The target was a bacterial 8-oxo-dGTP diphosphatase, a type of enzyme that breaks down oxidized nucleotides.

Target sequence: MEFIDAAQQRVTLSFRAHHDVADGDHVLALPIYQNRLLMTDHRQRGIEFPGGKCEAGETTIDALKRELYEETGATIETTYYIAQYTVHTETMPFKKDVYVVIVDNIEGKSDYLETNGPMIVSKIEDIPEDKRSILLSDKAILACVERMVSLGFYQL

The binder was an 84-residue helical miniprotein.

Starting sequence: MTDREELREKFNQFHHALLFFPHMSRLYERNKRERAERRERGDGTEEQFEREEREDREDLMRARAKAIQFLGEFLAQLPKVLGQ

Predicted complex (target, then binder):
């Protein structure tokens, strides 16, 4: 599937097998806690799905664990690799690995760095429009949410 | 999408649902145990417990139904590849 992002970049989305090699440069989490969506409140962008760039030597699983905990205080019970999308920039394309995450626990923290911490919702539409990150309108991200639902991980 | 690519996709769908169902089964049993403890200590109403049990059962049955659905779809695709 192909999309255009808000920066006018071509995005290609591939649905992945669980055991496919997850060789992305970034990670996106679709976290489920007690049958609800776990979101994060980014200080500048608003409410969005957790994620970020891999640090040197990290796999996307390593980055997933770190970013999810940093941004929300959540710990992981299990993960399911479902998709990868490539953002085709002018210079260097980068790949984002997408995981459905079953959250074990959410620990309270004094500092969530770039975010104001976790927000739990049943569906994206429950988030006030003026609080939604522009990323919640990203068609590739929404296609990944639809994939999570179609695979039976979550019901909207 | 070729018949072989479609077969891979149908297996991929089935495999995800197959991996997820045991998790839902463990969650169902954990919630049942924790609910029994809450009932024993008077933490909640019988109406709350019955609603929670019904919701947990529906979630588990939905995960089972998805696995069965995708298994059926995979099996229906298989002859299209084998009949080449």
């Amino acid at each position: 599937m192909e999309f255009i992002d808000a920066a006018q970049q071509r995005v290609t989305l591939s649905f992945r097998a669980h055991h496919d090699v997850a060789d992305g440069d970034h990670v996106l989490a679709l976290p489920i806690y007690q049958n609800r969506l776990l979101m994060t409140d980014h200080r500048q962008r608003g409410i969005e799905f957790p994620g970020g760039k891999c640090e040197a030597g990290e796999t996307t699983i390593d980055a997933l664990k770190r970013e999810l905990y940093e941004e929300t205080g959540a710990t992981i019970e299990t993960t399911y690799y479902i998709a990868q999308y490539t953002v085709h920039t002018e210079t260097m394309p980068f790949k984002k690995d997408v995981y459905v995450v079953i959250v074990d626990n959410i620990e309270g923290k004094s500092d969530y760095l770039e975010t104001n911490g976790p927000m739990i919702v049943s569906k994206i539409e429950d988030i006030p429009e003026d609080k939604r990150s522009i990323l919640l309108s990203d068609k590739a991200i929404l296609a990944c949410v639809e994939r999570m639902v179609s695979l039976g991980f979550y019901q909207l | 999408m070729t018949d072989r690519e479609e077969l891979r996709e149908k297996f991929n769908q089935f495999h995800h649902a197959l991996l997820f169902f045991p998790h839902m089964s463990r969650l169902y049993e954990r919630n049942k145990r924790e609910r029994a403890e809450r009932r024993e200590r008077g933490d909640g109403t019988e109406e709350q417990f019955e609603r929670e049990e019904r919701e947990d059962r529906e979630d588990l049955m939905r995960a089972r139904a998805k696995a069965i659905q995708f298994l059926g779809e995979f099996l229906a695709q298989l002859p299209k590849v084998l009949g080449q």

The site combined a target loop (R16 to H19), strand residues (E77, T78, Y80 to I82, I102), the loop residue N35, and a helix and tail near the C-terminus (R147 to Q155). Each candidate was built on the incumbent, the best design so far, and compared with it. All structures and binding effects here came from computation rather than experiment.

## Candidate 1

With E9D, L19F, K66E and F70Y, the modelled interface deteriorated sharply. No reliable pose emerged. Binder E9 had formed a salt bridge with target R147, which a shorter aspartate might struggle to reach, but any of these mutations could have been responsible.

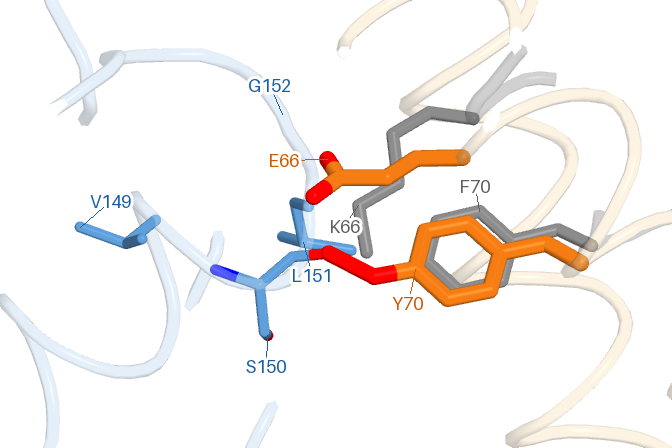
F70Y and K66E near target V149 to G152, with old side chains gray, new ones orange and target residues blue. In every panel, a dashed line is a polar contact in that particular model; the text goes by what most predictions agree on, which may be fewer bonds.

## Candidate 2

E9L and F20L made the modelled interface much worse, leaving its pose uncertain. Leucine could not replace binder E9's charge, and offered less surface than F20 had laid against target Y80, G152 and F153. Either loss may have mattered.

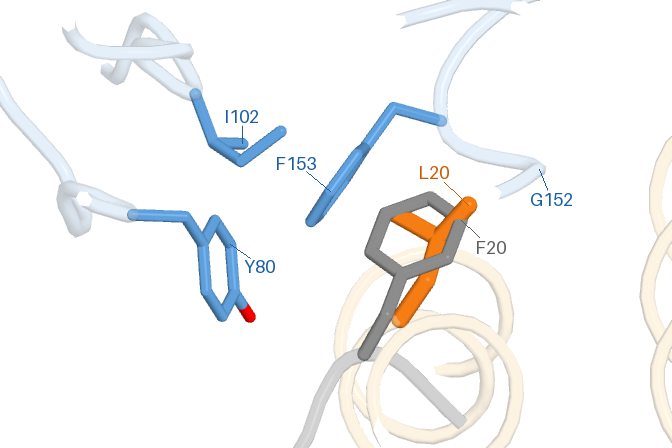
F20L beside target Y80, I102, G152 and F153.

## Candidate 3

Pairing L19V with H23F brought a large deterioration, and no dependable model of the complex. Binder L19 had rested against target H18 and Y80, while H23 had hydrogen-bonded to target E77. Valine shortened the first side chain, and phenylalanine removed the second's polar atoms.

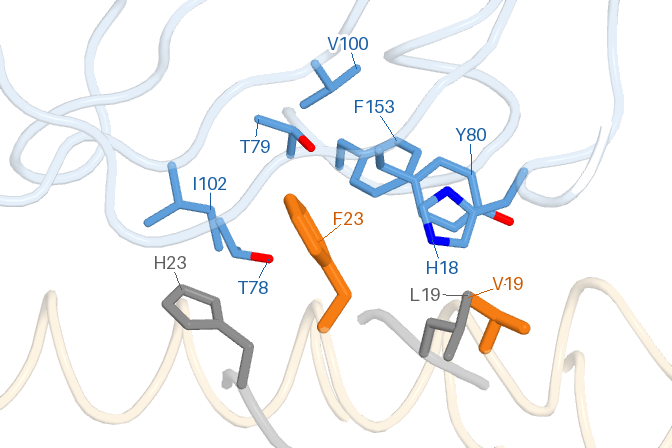
H23F and L19V near target H18, T78, Y80 and I102.

## Candidate 4

After H15Q, F20W, H23Y and R30N, the modelled interface deteriorated badly. Binder W20 and Y23 found new backbone hydrogen bonds, but W20 left target Y80, and N30 lost the salt bridge to target E77, which binder R26 took up. Binder H16 lost target A17, Y81 and I82, suggesting that the larger rings had shifted the helix.

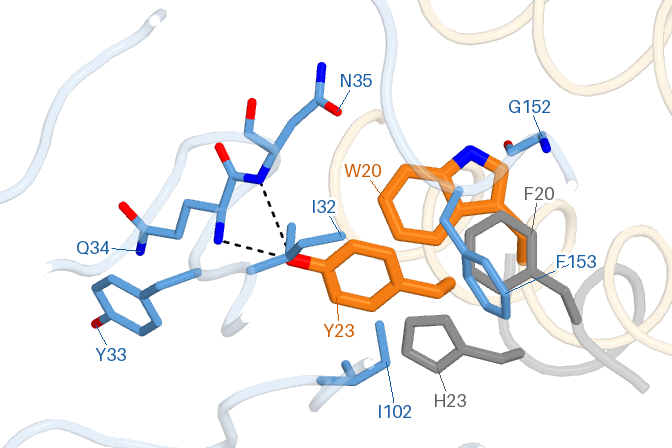
F20W and H23Y near target I32 to N35, I102, G152 and F153.

## Candidate 5

L19R alone caused a steep deterioration in the modelled interface. The arginine hydrogen-bonded to the backbone of target T79 and kept touching Y80, but left H18. Binder H16 again lost target A17, Y81 and I82, a cost that apparently outweighed the new bonds.

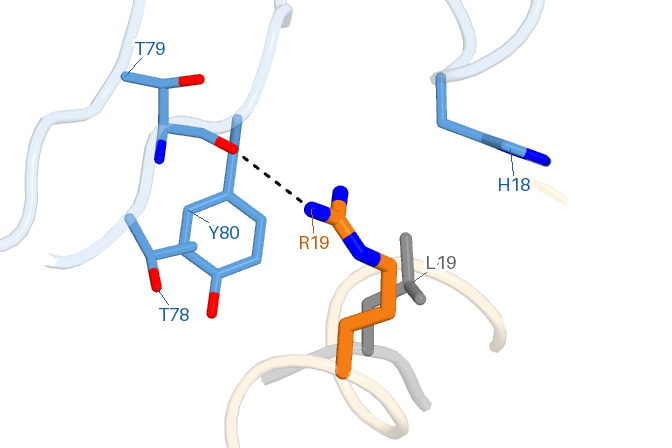
L19R beside target H18 and T78 to Y80.

## Candidate 6

The modelled interface deteriorated with H23R and R62K. Binder K62 retained the contacts with target Q155. R23 formed a salt bridge with target E77, but gave up packing on I102, and binder R30 lost its own bridge to E77. The arginines may have competed for that carboxylate.

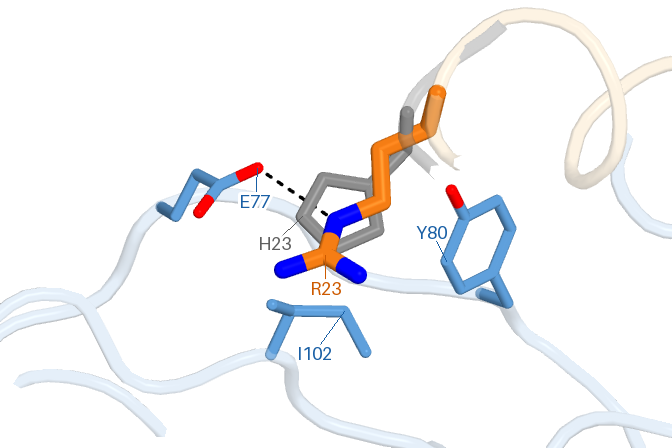
H23R beside target E77, Y80 and I102.

## Candidate 7

N12D by itself left the modelled interface far worse, with no trustworthy pose. Binder N12 had touched target A17 and hydrogen-bonded to the backbone of R16. Aspartate lacks asparagine's hydrogen-bond donor, which may have mattered in this incumbent.

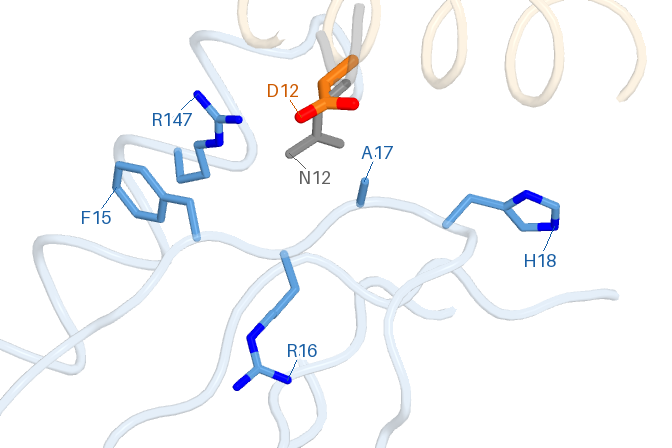
N12D near target F15 to H18 and R147.

## Candidate 8

On introducing L19Y, the modelled interface deteriorated severely and the binder could not be placed reliably. The space leucine had occupied against target H18 and Y80 may not have suited a rigid, polar-tipped ring.

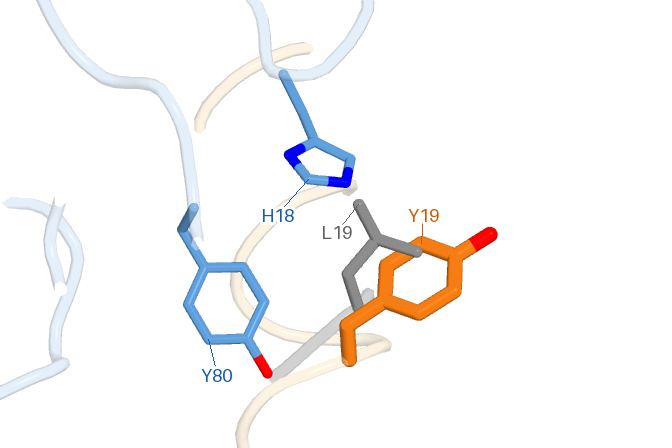
L19Y beside target H18 and Y80.

## Candidate 9

F70L improved the modelled interface and was carried forward. Binder F70 had packed against target L151, whereas leucine only grazed S150 and L151. Binder K66 now packed on L151, so trimming the ring may have let the second helix settle more comfortably.

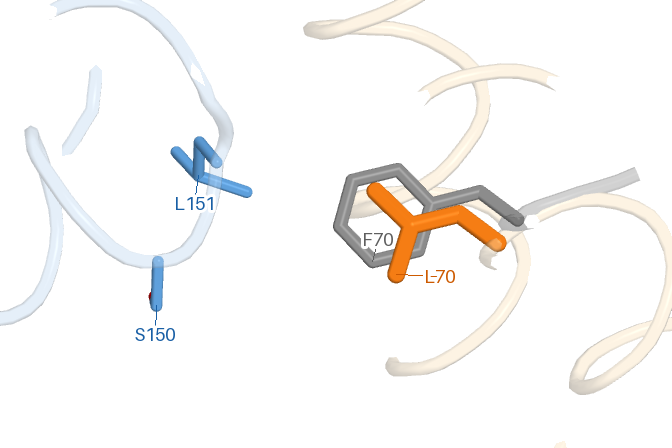
F70L beside target S150 and L151.

## Candidate 10

With H23F and L27R, the modelled interface improved, and this became the incumbent. Binder F23 exchanged a hydrogen bond to target E77 for packing across E77 and T78, while keeping I102. R27 only brushed target N35 and I102. The broader packing was a plausible cause, though neither mutation was tested alone. H23F's return also cast suspicion on L19V in candidate 3.

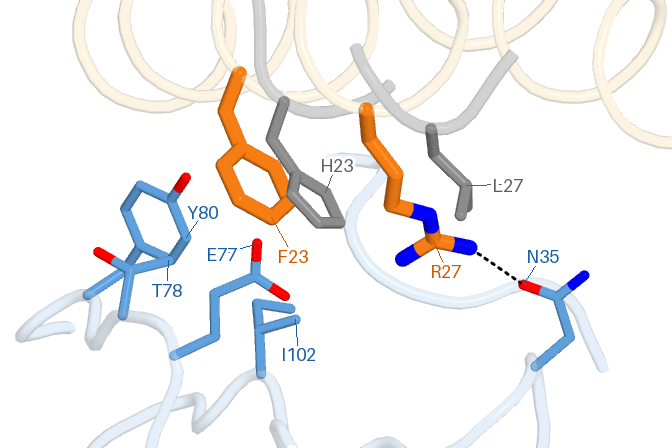
H23F and L27R near target N35, E77, T78, Y80 and I102.

## Candidate 11

L19R, applied to the new incumbent, produced a large deterioration in the modelled interface. This time the arginine hydrogen-bonded to target H18 and packed against H18 and Y80. Yet binder H16 once more lost target A17 and the Y81 backbone bond, suggesting that a long side chain at 19 disturbed this neighbour.

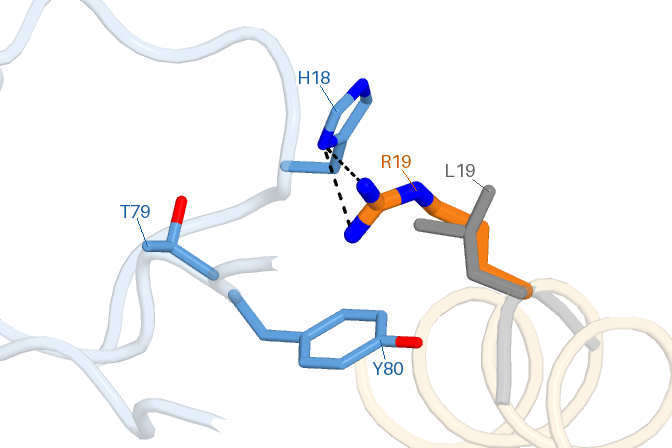
L19R beside target H18, T79 and Y80.

## Candidate 12

Together, N12D, H15I, P22V and G44A improved the modelled interface, and all were kept. Binder N12 had by now lost its backbone hydrogen bond, perhaps explaining why aspartate was tolerated here; D12 still touched target A17. The other mutated residues made no lasting target contact.

Binder Q13 gained packing on target R147, while L19 lost target Y80 and K66 lost its bond to target S150. These contacts did not explain the gain. Removing a proline may have steadied the first helix, but that mutation was not isolated.

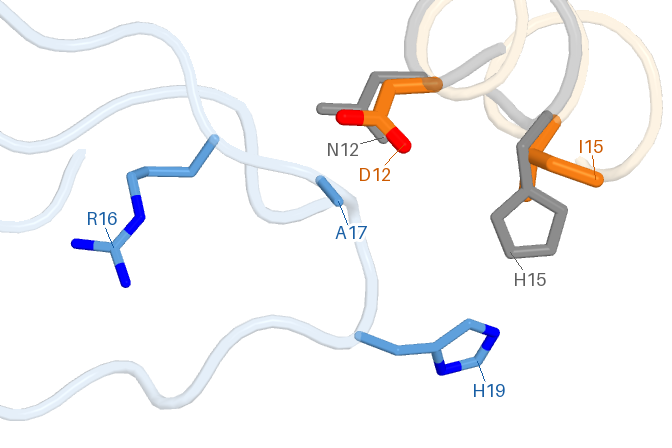
N12D and H15I near target R16, A17 and H19.

## Candidate 13

E9H, D12V, Q13M and R62K sent the modelled interface into steep decline, with no credible pose. Binder E9 and Q13 had both engaged target R147, and histidine could not supply glutamate's negative charge. The other mutations may also have contributed.

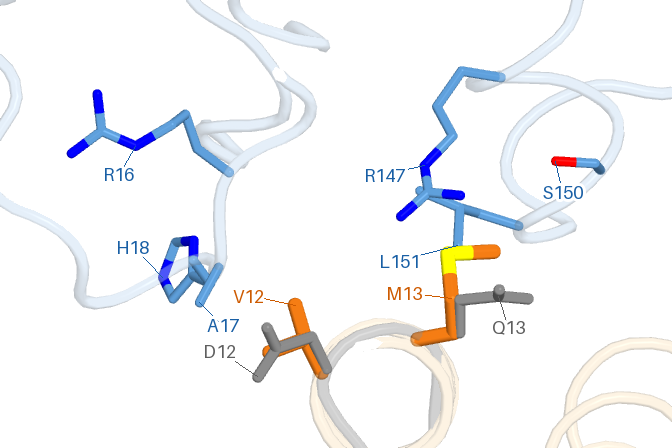
Q13M and D12V, overlaid on the earlier design's pose, near target R16 to H18, R147, S150 and L151.

## Candidate 14

The modelled interface deteriorated greatly under D12F, F20L, F23T and D59H, and its pose was unresolved. The binder surrendered the rings that had covered target Y80, F153 and I102, along with the aspartate that had hydrogen-bonded to target N35. No single cause could be assigned.

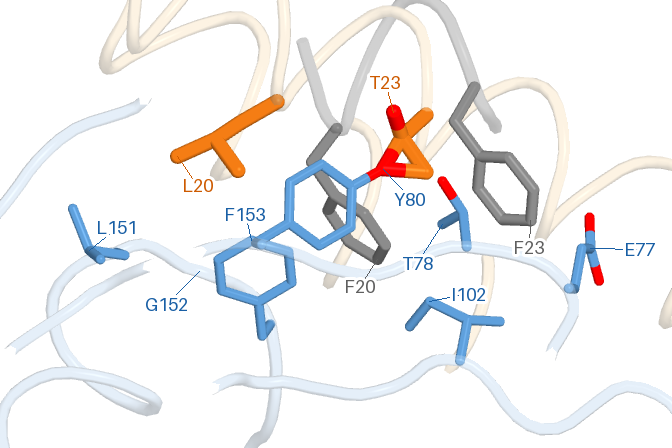
F20L and F23T near target E77, T78, Y80, I102 and F153.

## Candidate 15

For E9Y with F23V, the deterioration was again large, and modelling gave no firm placement. Tyrosine removed the charge facing target R147, and valine was probably too small to span target E77, T78 and I102.

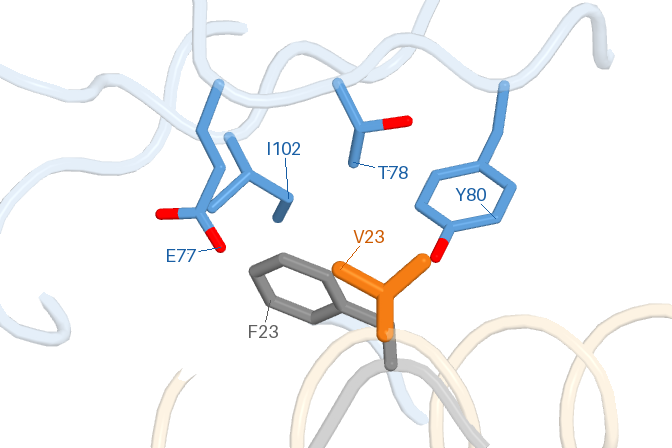
F23V beside target E77, T78, Y80 and I102.

## Candidate 16

Q13W worsened the modelled interface. Tryptophan kept glutamine's packing on target R147 and L151 and added F15 and S150, but binder E9 lost its salt bridge to R147. The extra surface apparently did not repay that loss.

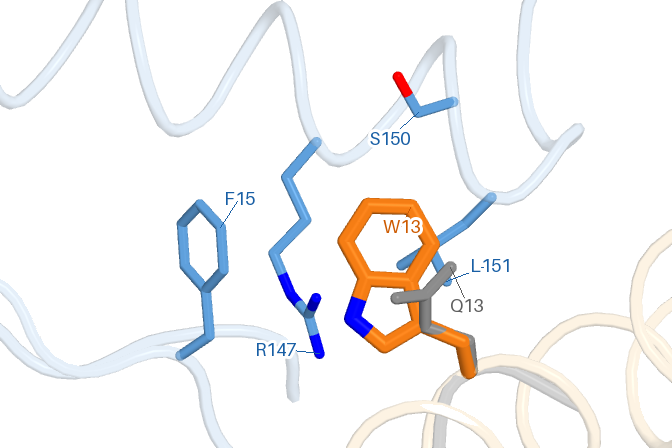
Q13W beside target F15, R147, S150 and L151.

## Candidate 17

When E9D, A17T, R30E and R62E were combined, the modelled interface deteriorated heavily and no convincing pose remained. R30E put a negative charge where the binder had paired with target E77, inviting repulsion. The binder side chains meeting target R147 and Q155 also changed, so blame could not be apportioned.

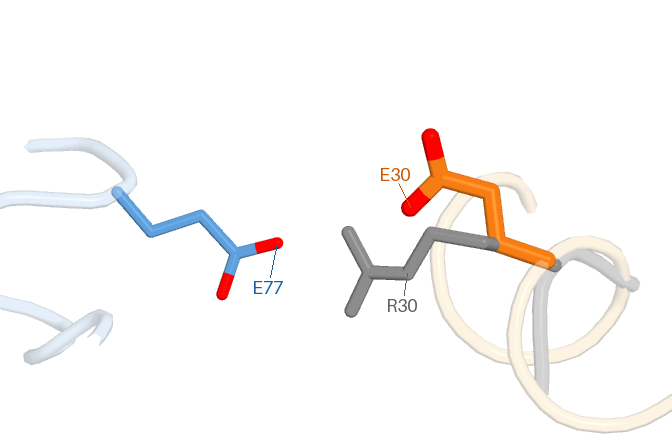
R30E beside target E77, overlaid on the earlier design's pose.

## Candidate 18

R26E and G72A left the modelled interface essentially unchanged, and the incumbent stayed. Neither binder position made sustained contact with the target before or after, consistent with the neutral result.

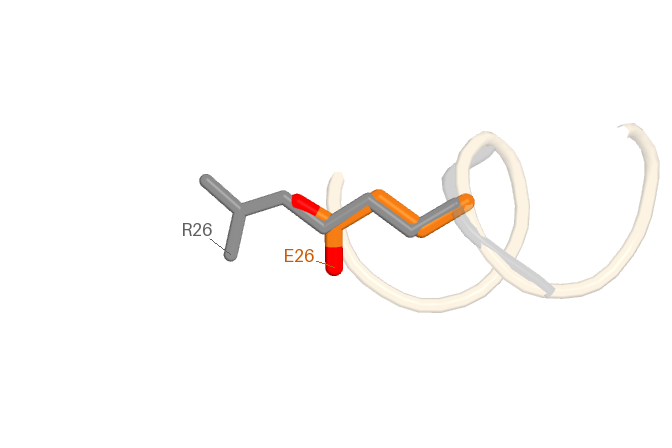
R26E, with no target residue near enough to draw.

## The resulting design and its site

Candidate 12 was the best overall, with a confidently modelled interface that was much improved over the start. It carried N12D, H15I, P22V, H23F, L27R, G44A and F70L.

Final sequence: MTDREELREKFDQFIHALLFFVFMSRRYERNKRERAERRERGDATEEQFEREEREDREDLMRARAKAIQLLGEFLAQLPKVLGQ

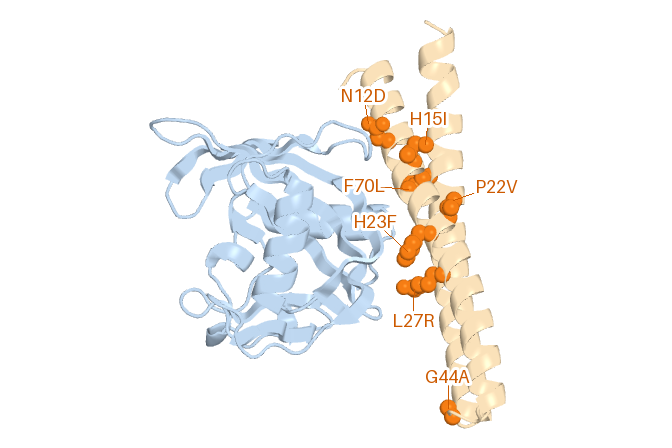
The final complex, with the target pale blue, the binder pale orange and side chains differing from the start as orange spheres.

The predictions favored a binder centred on H16, packed among target A17, H18, I82, L151 and F153 and hydrogen-bonded to the Y81 backbone. H16 was never mutated, but candidates that loosened its contacts fared badly. Beside it, they favored leucine at 19 over arginine or tyrosine, and phenylalanines at 20 and 23 to cover target Y80, F153 and I102, although the evidence for those rings came from combined mutations.

Around this core, the models favored complementary charges, with binder E9 facing target R147 and binder R30 facing target E77. Polar D59 and R62 met target N35 and Q155. Near target L151, moderate size was preferred: glutamine over tryptophan at binder 13, and leucine over phenylalanine at 70, with K66 packing alongside. Aspartate at binder 12 depended on its context. Above all, the predictions argued against bulky or charged replacements that gained local contacts at the expense of H16's fit or an existing salt bridge.